Designing a minibinder against an alpha/beta hydrolase

The surface this binder covers belongs to an alpha/beta hydrolase family protein. It is made mostly of loops and a few stretches of helix, and mixes nonpolar side chains with polar groups and exposed backbone. The binder is a helical protein of 63 residues. All structures and effects on binding described here come from computation, not from laboratory measurement.

Target sequence: MESFTWANTSTDHPEKTKVAVLLPGSGYPVEGPVLFWIGEMLGSLGWHVQAVRWTPDDSPGAAPHEFAANAAEQAFADAPDADQRLIVAKSFSTLCIPWAEKARIPGIWLTPLLTDGSVRITINASSKDDLFIGGSSDGLWDGGRKTESAGTFFEVPGADHSLQISNDWRASQQAQAEVFARVEEFILGLG

Starting binder: DDDDDDEEEWLEFFKRQLRQLIKSSRGDDGSPFAGFSLEEFEAMSYPELREFLRRNPRVAAQI

Co-folded model of the target and the binder:
Amino acid sequence: MESFTWANTSTDHPEKTKVAVLLPGSGYPVEGPVLFWIGEMLGSLGWHVQAVRWTPDDSPGAAPHEFAANAAEQAFADAPDADQRLIVAKSFSTLCIPWAEKARIPGIWLTPLLTDGSVRITINASSKDDLFIGGSSDGLWDGGRKTESAGTFFEVPGADHSLQISNDWRASQQAQAEVFARVEEFILGLG
Amino acid sequence: DDDDDDEEEWLEFFKRQLRQLIKSSRGDDGSPFAGFSLEEFEAMSYPELREFLRRNPRVAAQI
Repeated sequence: MESFTWANTSTDHPEKTKVAVLLPGSGYPVEGPVLFWIGEMLGSLGWHVQAVRWTPDDSPGAAPHEFAANAAEQAFADAPDADQRLIVAKSFSTLCIPWAEKARIPGIWLTPLLTDGSVRITINASSKDDLFIGGSSDGLWDGGRKTESAGTFFEVPGADHSLQISNDWRASQQAQAEVFARVEEFILGLG
Repeated sequence: DDDDDDEEEWLEFFKRQLRQLIKSSRGDDGSPFAGFSLEEFEAMSYPELREFLRRNPRVAAQI
């Protein structure tokens, strides 16, 4: 995997250094529409954004959770030392949720893999500093369970695992605009 | 060999995700999975799955 600077924060007036990592899905790159515009939003809000891309020889092997966690950890290590950290992760990369909870790093979890046992167990004990976004037509969203979690959940009506509405690009853009509004609200609410 | 065991576990992880996505898309002719059989995915090796996703970006975007 490679990490690279998506947006670099000016140091003209920072009280603290804010670093967000942008983590792709297995087949959904950070240049995908949802991650692209969240990366642009974070940069405009004064965050240093460190993005990850998979290289052709990447193989998660038998340890996909460790692979996702290592990607997040490496991205933070390649970025400036942070006073405040945030993870934005899509699909596969949400396997880092147990690592993020242990490290006390808040996250924006897009189409999280709620059918994964370690992810589900961690979410049931998660802090209030997490945002989970999934589509009602996404089979890996598992009905958007939020009963005992402290995290904020937003279910996007009709959206699939790419946060798109099948064969309807206009509805997909409208659905994604709602996602961006909720993401912006969450980011602005971080302390 | 550890590499062979790792690839097989990874392949099964991907297939588990794809099974759930294909099931949730049943009856949706506009789905990226429309016209796909679950049996086809179950038969793929890891190199075959990787090449398939490379050729089918609308499916790849679902993972």

Each step makes substitutions in the working design, the best binder so far, and compares the result with it.

Step 1. Problem: D28K/Q62E alters binder D28, a loop residue that hydrogen-bonds to target S166, and Q62, which bonds from helix 4 to target D160, H161 and S162. Is it true that predicted binding would be unaffected? Solution: No, it drops sharply, and the model cannot place the variant reliably. A glutamate may be repelled by target D160, and lysine cannot accept a hydrogen bond as aspartate does. Either change could be responsible.

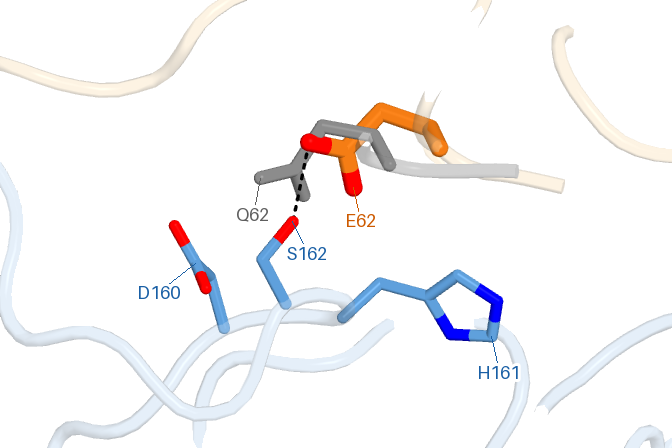
Q62E beside target D160, H161 and S162, with the old side chain gray, the new one orange and the target's residues blue. These views use one predicted model apiece and draw its polar contacts as dashes; the text counts only contacts that most of the models share.

Step 2. Problem: F13I/Q20R changes helix 1, where binder F13 rests on target P64, F92 and L95, and Q20 on target L140. Is the prediction better, worse or a tie? Solution: Worse. R20 keeps L140, reaches target T115 and bonds to the backbone of G139, but I13 makes no lasting contact. Losing the aromatic ring probably outweighs those gains.

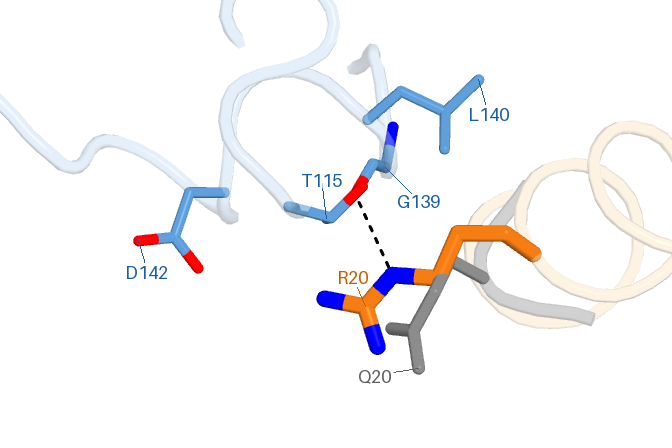
Q20R with target T115, G139, L140 and D142.

Step 3. Problem: W10I/I63L replaces binder W10, which lies against target P60 and F92, and the terminal I63, which touches target S26 and hydrogen-bonds through its backbone to S26 and S91. How does the variant stack up against the working design on predicted binding? Solution: Far behind, with no trustworthy bound arrangement. Removing the broad tryptophan ring is the more drastic change and the likelier cause.

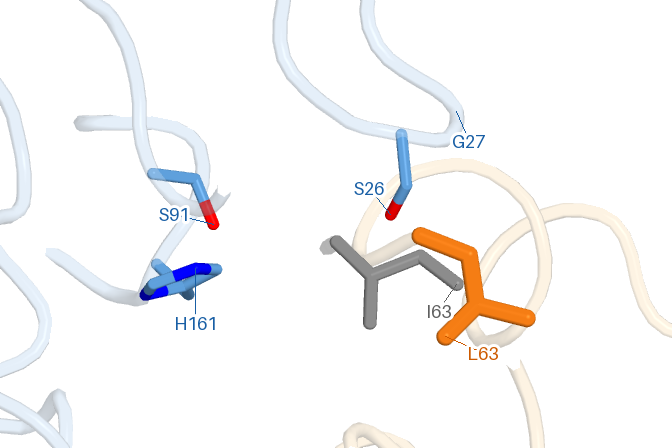
I63L among target S26, G27, S91 and H161.

Step 4. Problem: E9A/I63L pairs the same terminal substitution with a change to binder E9, which sits against target A62 from helix 1. Any predicted binding penalty? Solution: None; it is a bonus, and this becomes the working design. A9 still meets A62. L63 keeps the backbone bonds and trades packing on target S26 for a further hydrogen bond to it. Leucine may seat the chain end better, or shedding a charge at position 9 may help.

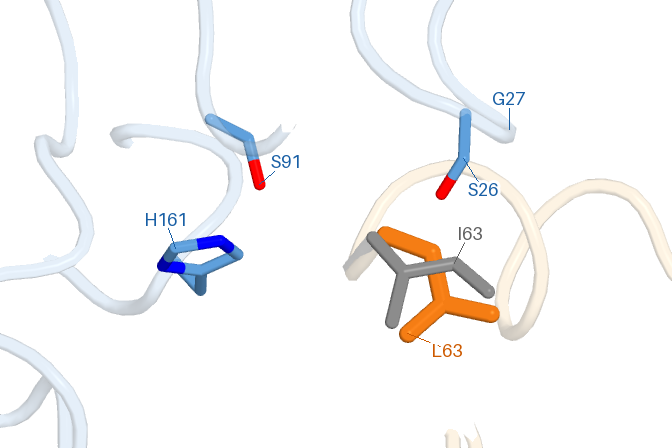
I63L with target S26, G27, S91 and H161.

Step 5. Problem: Q20I replaces the binder glutamine that leans on target L140. Would predicted binding stay the same? Solution: No, it rises, and the substitution is kept. I20 covers target T115 and G139 as well as L140. A compact, branched side chain probably fits against this leucine better than a long, flexible amide.

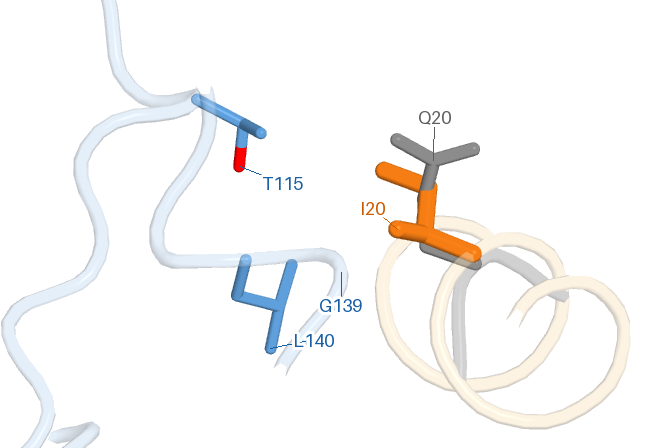
Q20I beside target T115, G139 and L140.

Step 6. Problem: D6A/A60F changes binder D6, which touches target G61 from helix 1, and binder A60, which grazes target G27 and Y28 from helix 4. Tag the prediction: better, worse or tie. Solution: Worse, so neither is adopted. A6 only brushes target G61 and A62. F60 presses on target S26 and G27, while binder L63 loses a backbone hydrogen bond to S26. The ring may crowd the chain end.

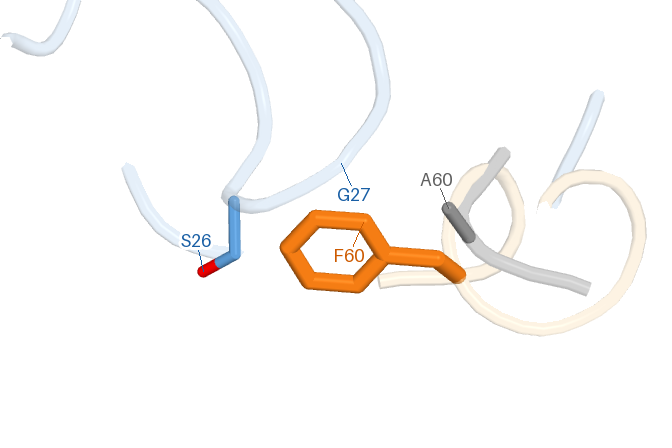
A60F next to target S26 and G27.

Step 7. Problem: A9R/P32H replaces binder A9, now in faint contact with target G61 and A62, and the binder's loop residue P32, which skims target D160 and S166. Where does the variant stand on predicted binding? Solution: Far behind. R9 meets target G61, and H32 holds no contact. Binder W10 and R58 gain bonds to target D58 and N167 respectively, but I20 loses target T115 and G139, and D28 loses S166. The bulky arginine or the loss of a loop-stiffening proline may shift the binder.

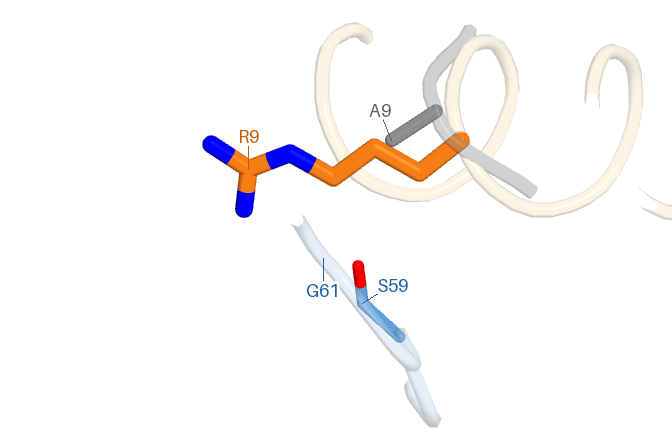
A9R near target S59 and G61, with the old binder laid onto the new pose.

Step 8. Problem: D6A/E8Q removes acidic groups from helix 1, where binder D6 touches target G61 and E8 has no regular partner. Does the model expect a penalty? Solution: No, a gain, and both substitutions join the working design. A6 nestles against target P60 and G61, while Q8 stays clear. A methyl group plausibly suits this proline and glycine, and less negative charge may also help. The gain also points to A60F as the trouble in step 6.

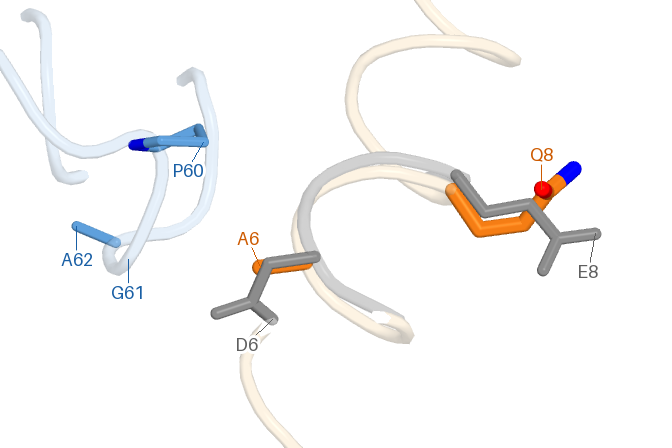
D6A/E8Q near target P60, G61 and A62.

Step 9. Problem: L21F enlarges the binder's helix 1 leucine that lies on target L140 and H161. Is predicted binding left unchanged? Solution: No, it falls steeply. F21 keeps both partners, but binder W10 and F13 lose target P64, and W10 gives up a bond to the backbone of target A62, meeting S26 and W54 instead. The larger ring probably pushes the helix out of position.

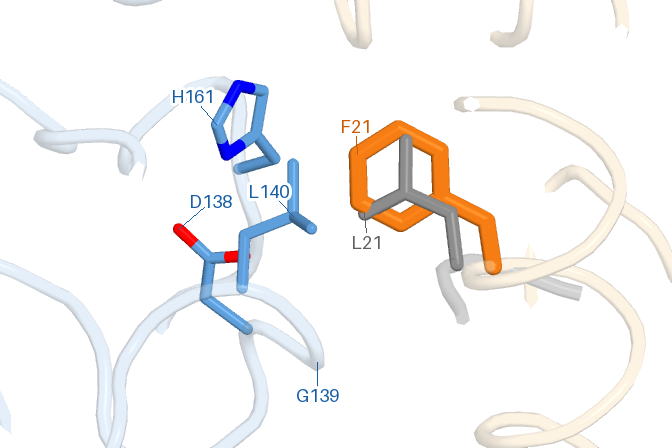
L21F among target D138, G139, L140 and H161.

Step 10. Problem: I20T puts a smaller, more polar residue where binder I20 covers target T115, G139 and L140. Better, worse or tie in the model? Solution: A tie, so I20 stays. T20 keeps G139 and L140 but lets go of T115. Threonine branches as isoleucine does, which suggests that shape matters more here than reaching T115.

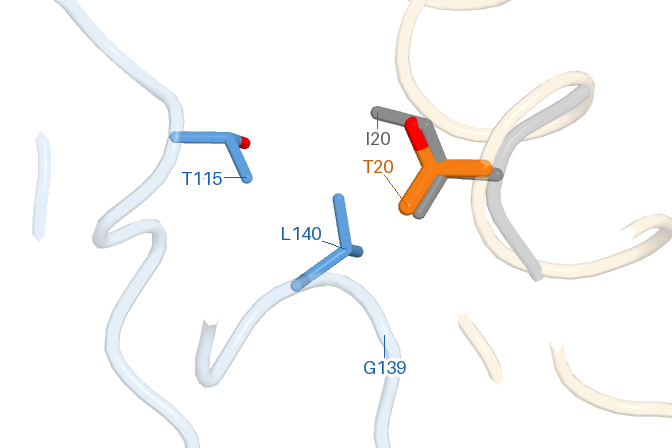
I20T beside target T115, G139 and L140.

Step 11. Problem: E12K/A61G changes binder E12, which has no settled contact from helix 1, and binder A61, which brushes target G27, Y28 and S162 from helix 4. How does predicted binding compare? Solution: Roughly level, and the working design stands. K12 finds no partner, and the glycine brushes the same residues. Binder R16 gains hydrogen bonds to target T115, and W10 reaches target A63, without evident benefit. Both substituted positions seem peripheral.

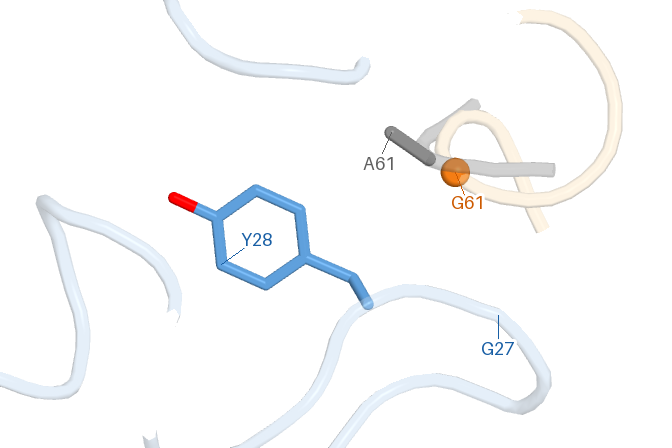
Binder A61G near target G27 and Y28.

Step 12. Problem: D3K reverses the charge of binder D3, which sits at the start of helix 1, away from the target. Any predicted cost? Solution: None, and no bonus either, so D3 stays. K3 also makes no contact, which probably explains the indifference. Elsewhere, binder Q62 loses its bond to target D160 and settles against H161.

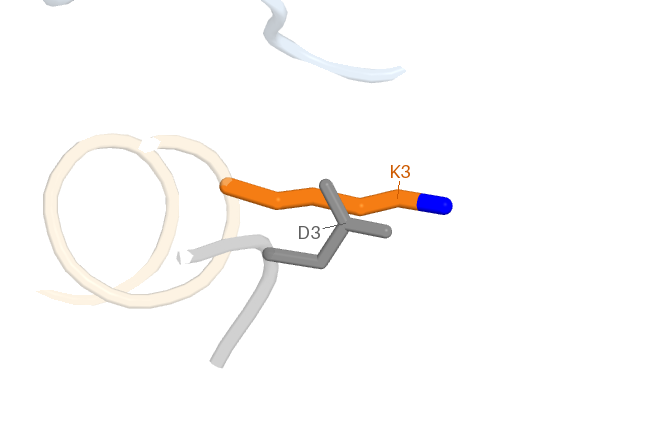
D3K, with no target residue close enough to draw.

Step 13. Problem: L21T/D28N alters binder L21, against target L140 and H161, and D28, bonded to target S166. Is it true that predicted binding would hold steady? Solution: No, it drops a long way. T21 retains only L140, and N28 hardly reaches S166. Binder Q17 gains bonds to target S91 and H161, but W10 loses target A62 and F67, and F13 loses P64. Threonine may underfill the leucine's space, though the lost aspartate could matter too.

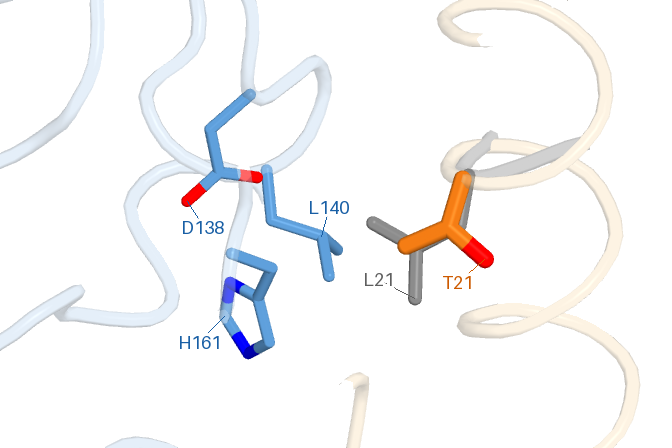
L21T with target D138, L140 and H161.

Step 14. Problem: E7M/F13N replaces binder E7, which touches target P60 from helix 1, and F13, which now spans target P64, F92, L95 and L113. Tag the predicted result: better, worse or tie. Solution: Much worse. M7 holds no contact, and N13 only grazes F92. A small amide probably cannot cover this hydrophobic patch. The result echoes step 2, although F13 changes alongside another residue in both.

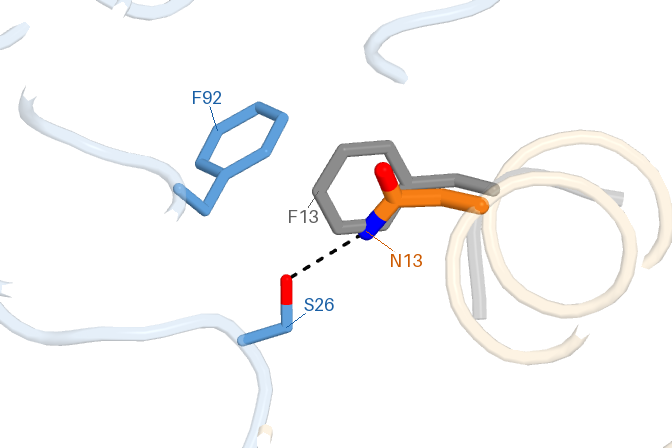
F13N near target S26 and F92, with the old binder laid onto the new pose.

Step 15. Problem: I20V/L63I shortens binder I20, on target T115, G139 and L140, and reverts L63, whose backbone bonds to target S26 and S91. How does the variant fare against the working design in the prediction? Solution: Behind it. V20 loses T115, I63 trades a hydrogen bond to S26 for packing, and binder W10 loses target A62 and F67. Since the similarly sized T20 is tolerated, the terminal change is the likelier cause.

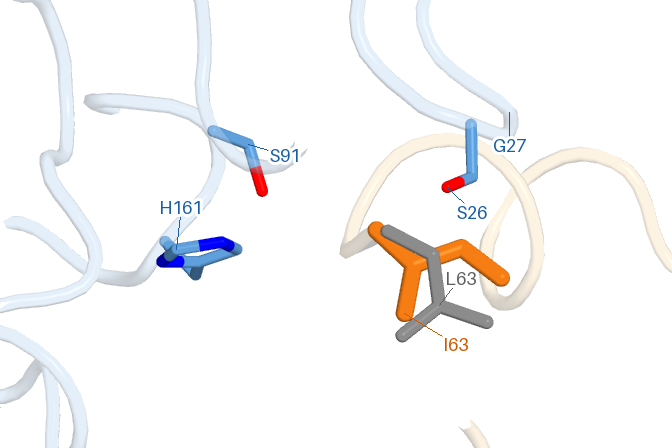
L63I among target S26, G27, S91 and H161.

Step 16. Problem: W10I/G30N replaces binder W10, which lies on target P60, P64, F67 and F92 and bonds to the backbone of A62, and the binder's loop residue G30, which skims target S166 and N167. Any modelled penalty? Solution: Yes, a large one, and no dependable complex emerges. Isoleucine has neither the breadth of the indole ring nor its hydrogen-bond donor. The parallel with step 3 implicates W10I, though G30N may contribute.

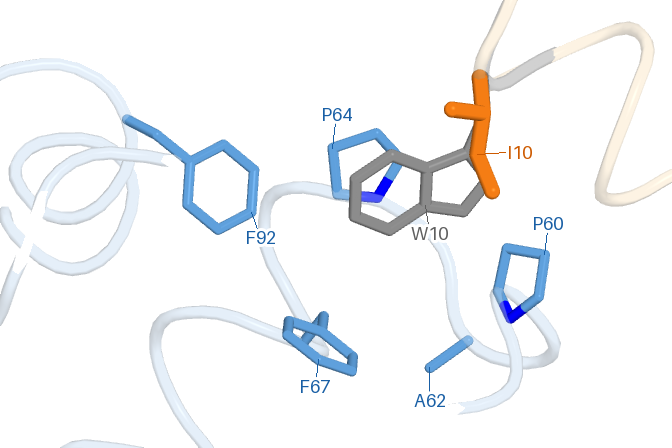
W10I with target P60, A62, P64, F67 and F92, the variant laid onto the earlier design's pose.

The best design overall comes from step 8 and carries D6A/E8Q/E9A/Q20I/I63L. It is predicted to bind far better than the starting binder, and its interface is modelled with confidence.

Final binder: DDDDDAEQAWLEFFKRQLRILIKSSRGDDGSPFAGFSLEEFEAMSYPELREFLRRNPRVAAQL

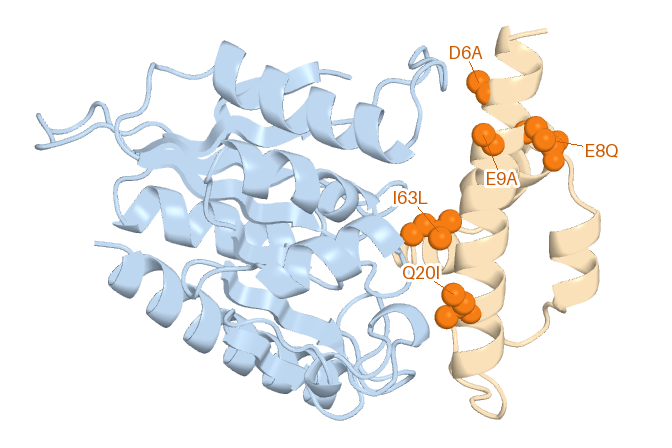
The whole final complex, with the target pale blue, the binder pale orange and the side chains that differ from the start as orange spheres.

For this target, the predictions favor a binder helix with large aromatics, W10 and F13, on the hydrophobic patch formed by target P60, P64, F67, F92, L95 and L113. Beside target L140, they favor a compact, branched residue at binder position 20, isoleucine or threonine, and leucine at 21. The best design also has alanines at binder positions 6 and 9, near target P60 to A62. Its polar contacts join binder S24 to the backbone of target G139, D28 to target S166, Q62 to target D160 and S162, and the backbone of L63 to target S26 and S91.

The predictions argue most directly against phenylalanine at binder position 21. Evidence from paired substitutions also warns against shrinking the aromatics at 10 and 13, adding bulk at 9 or 60, replacing D28 or making Q62 acidic. Charge reversals at binder positions 3 and 12, away from the interface, appear to make little difference.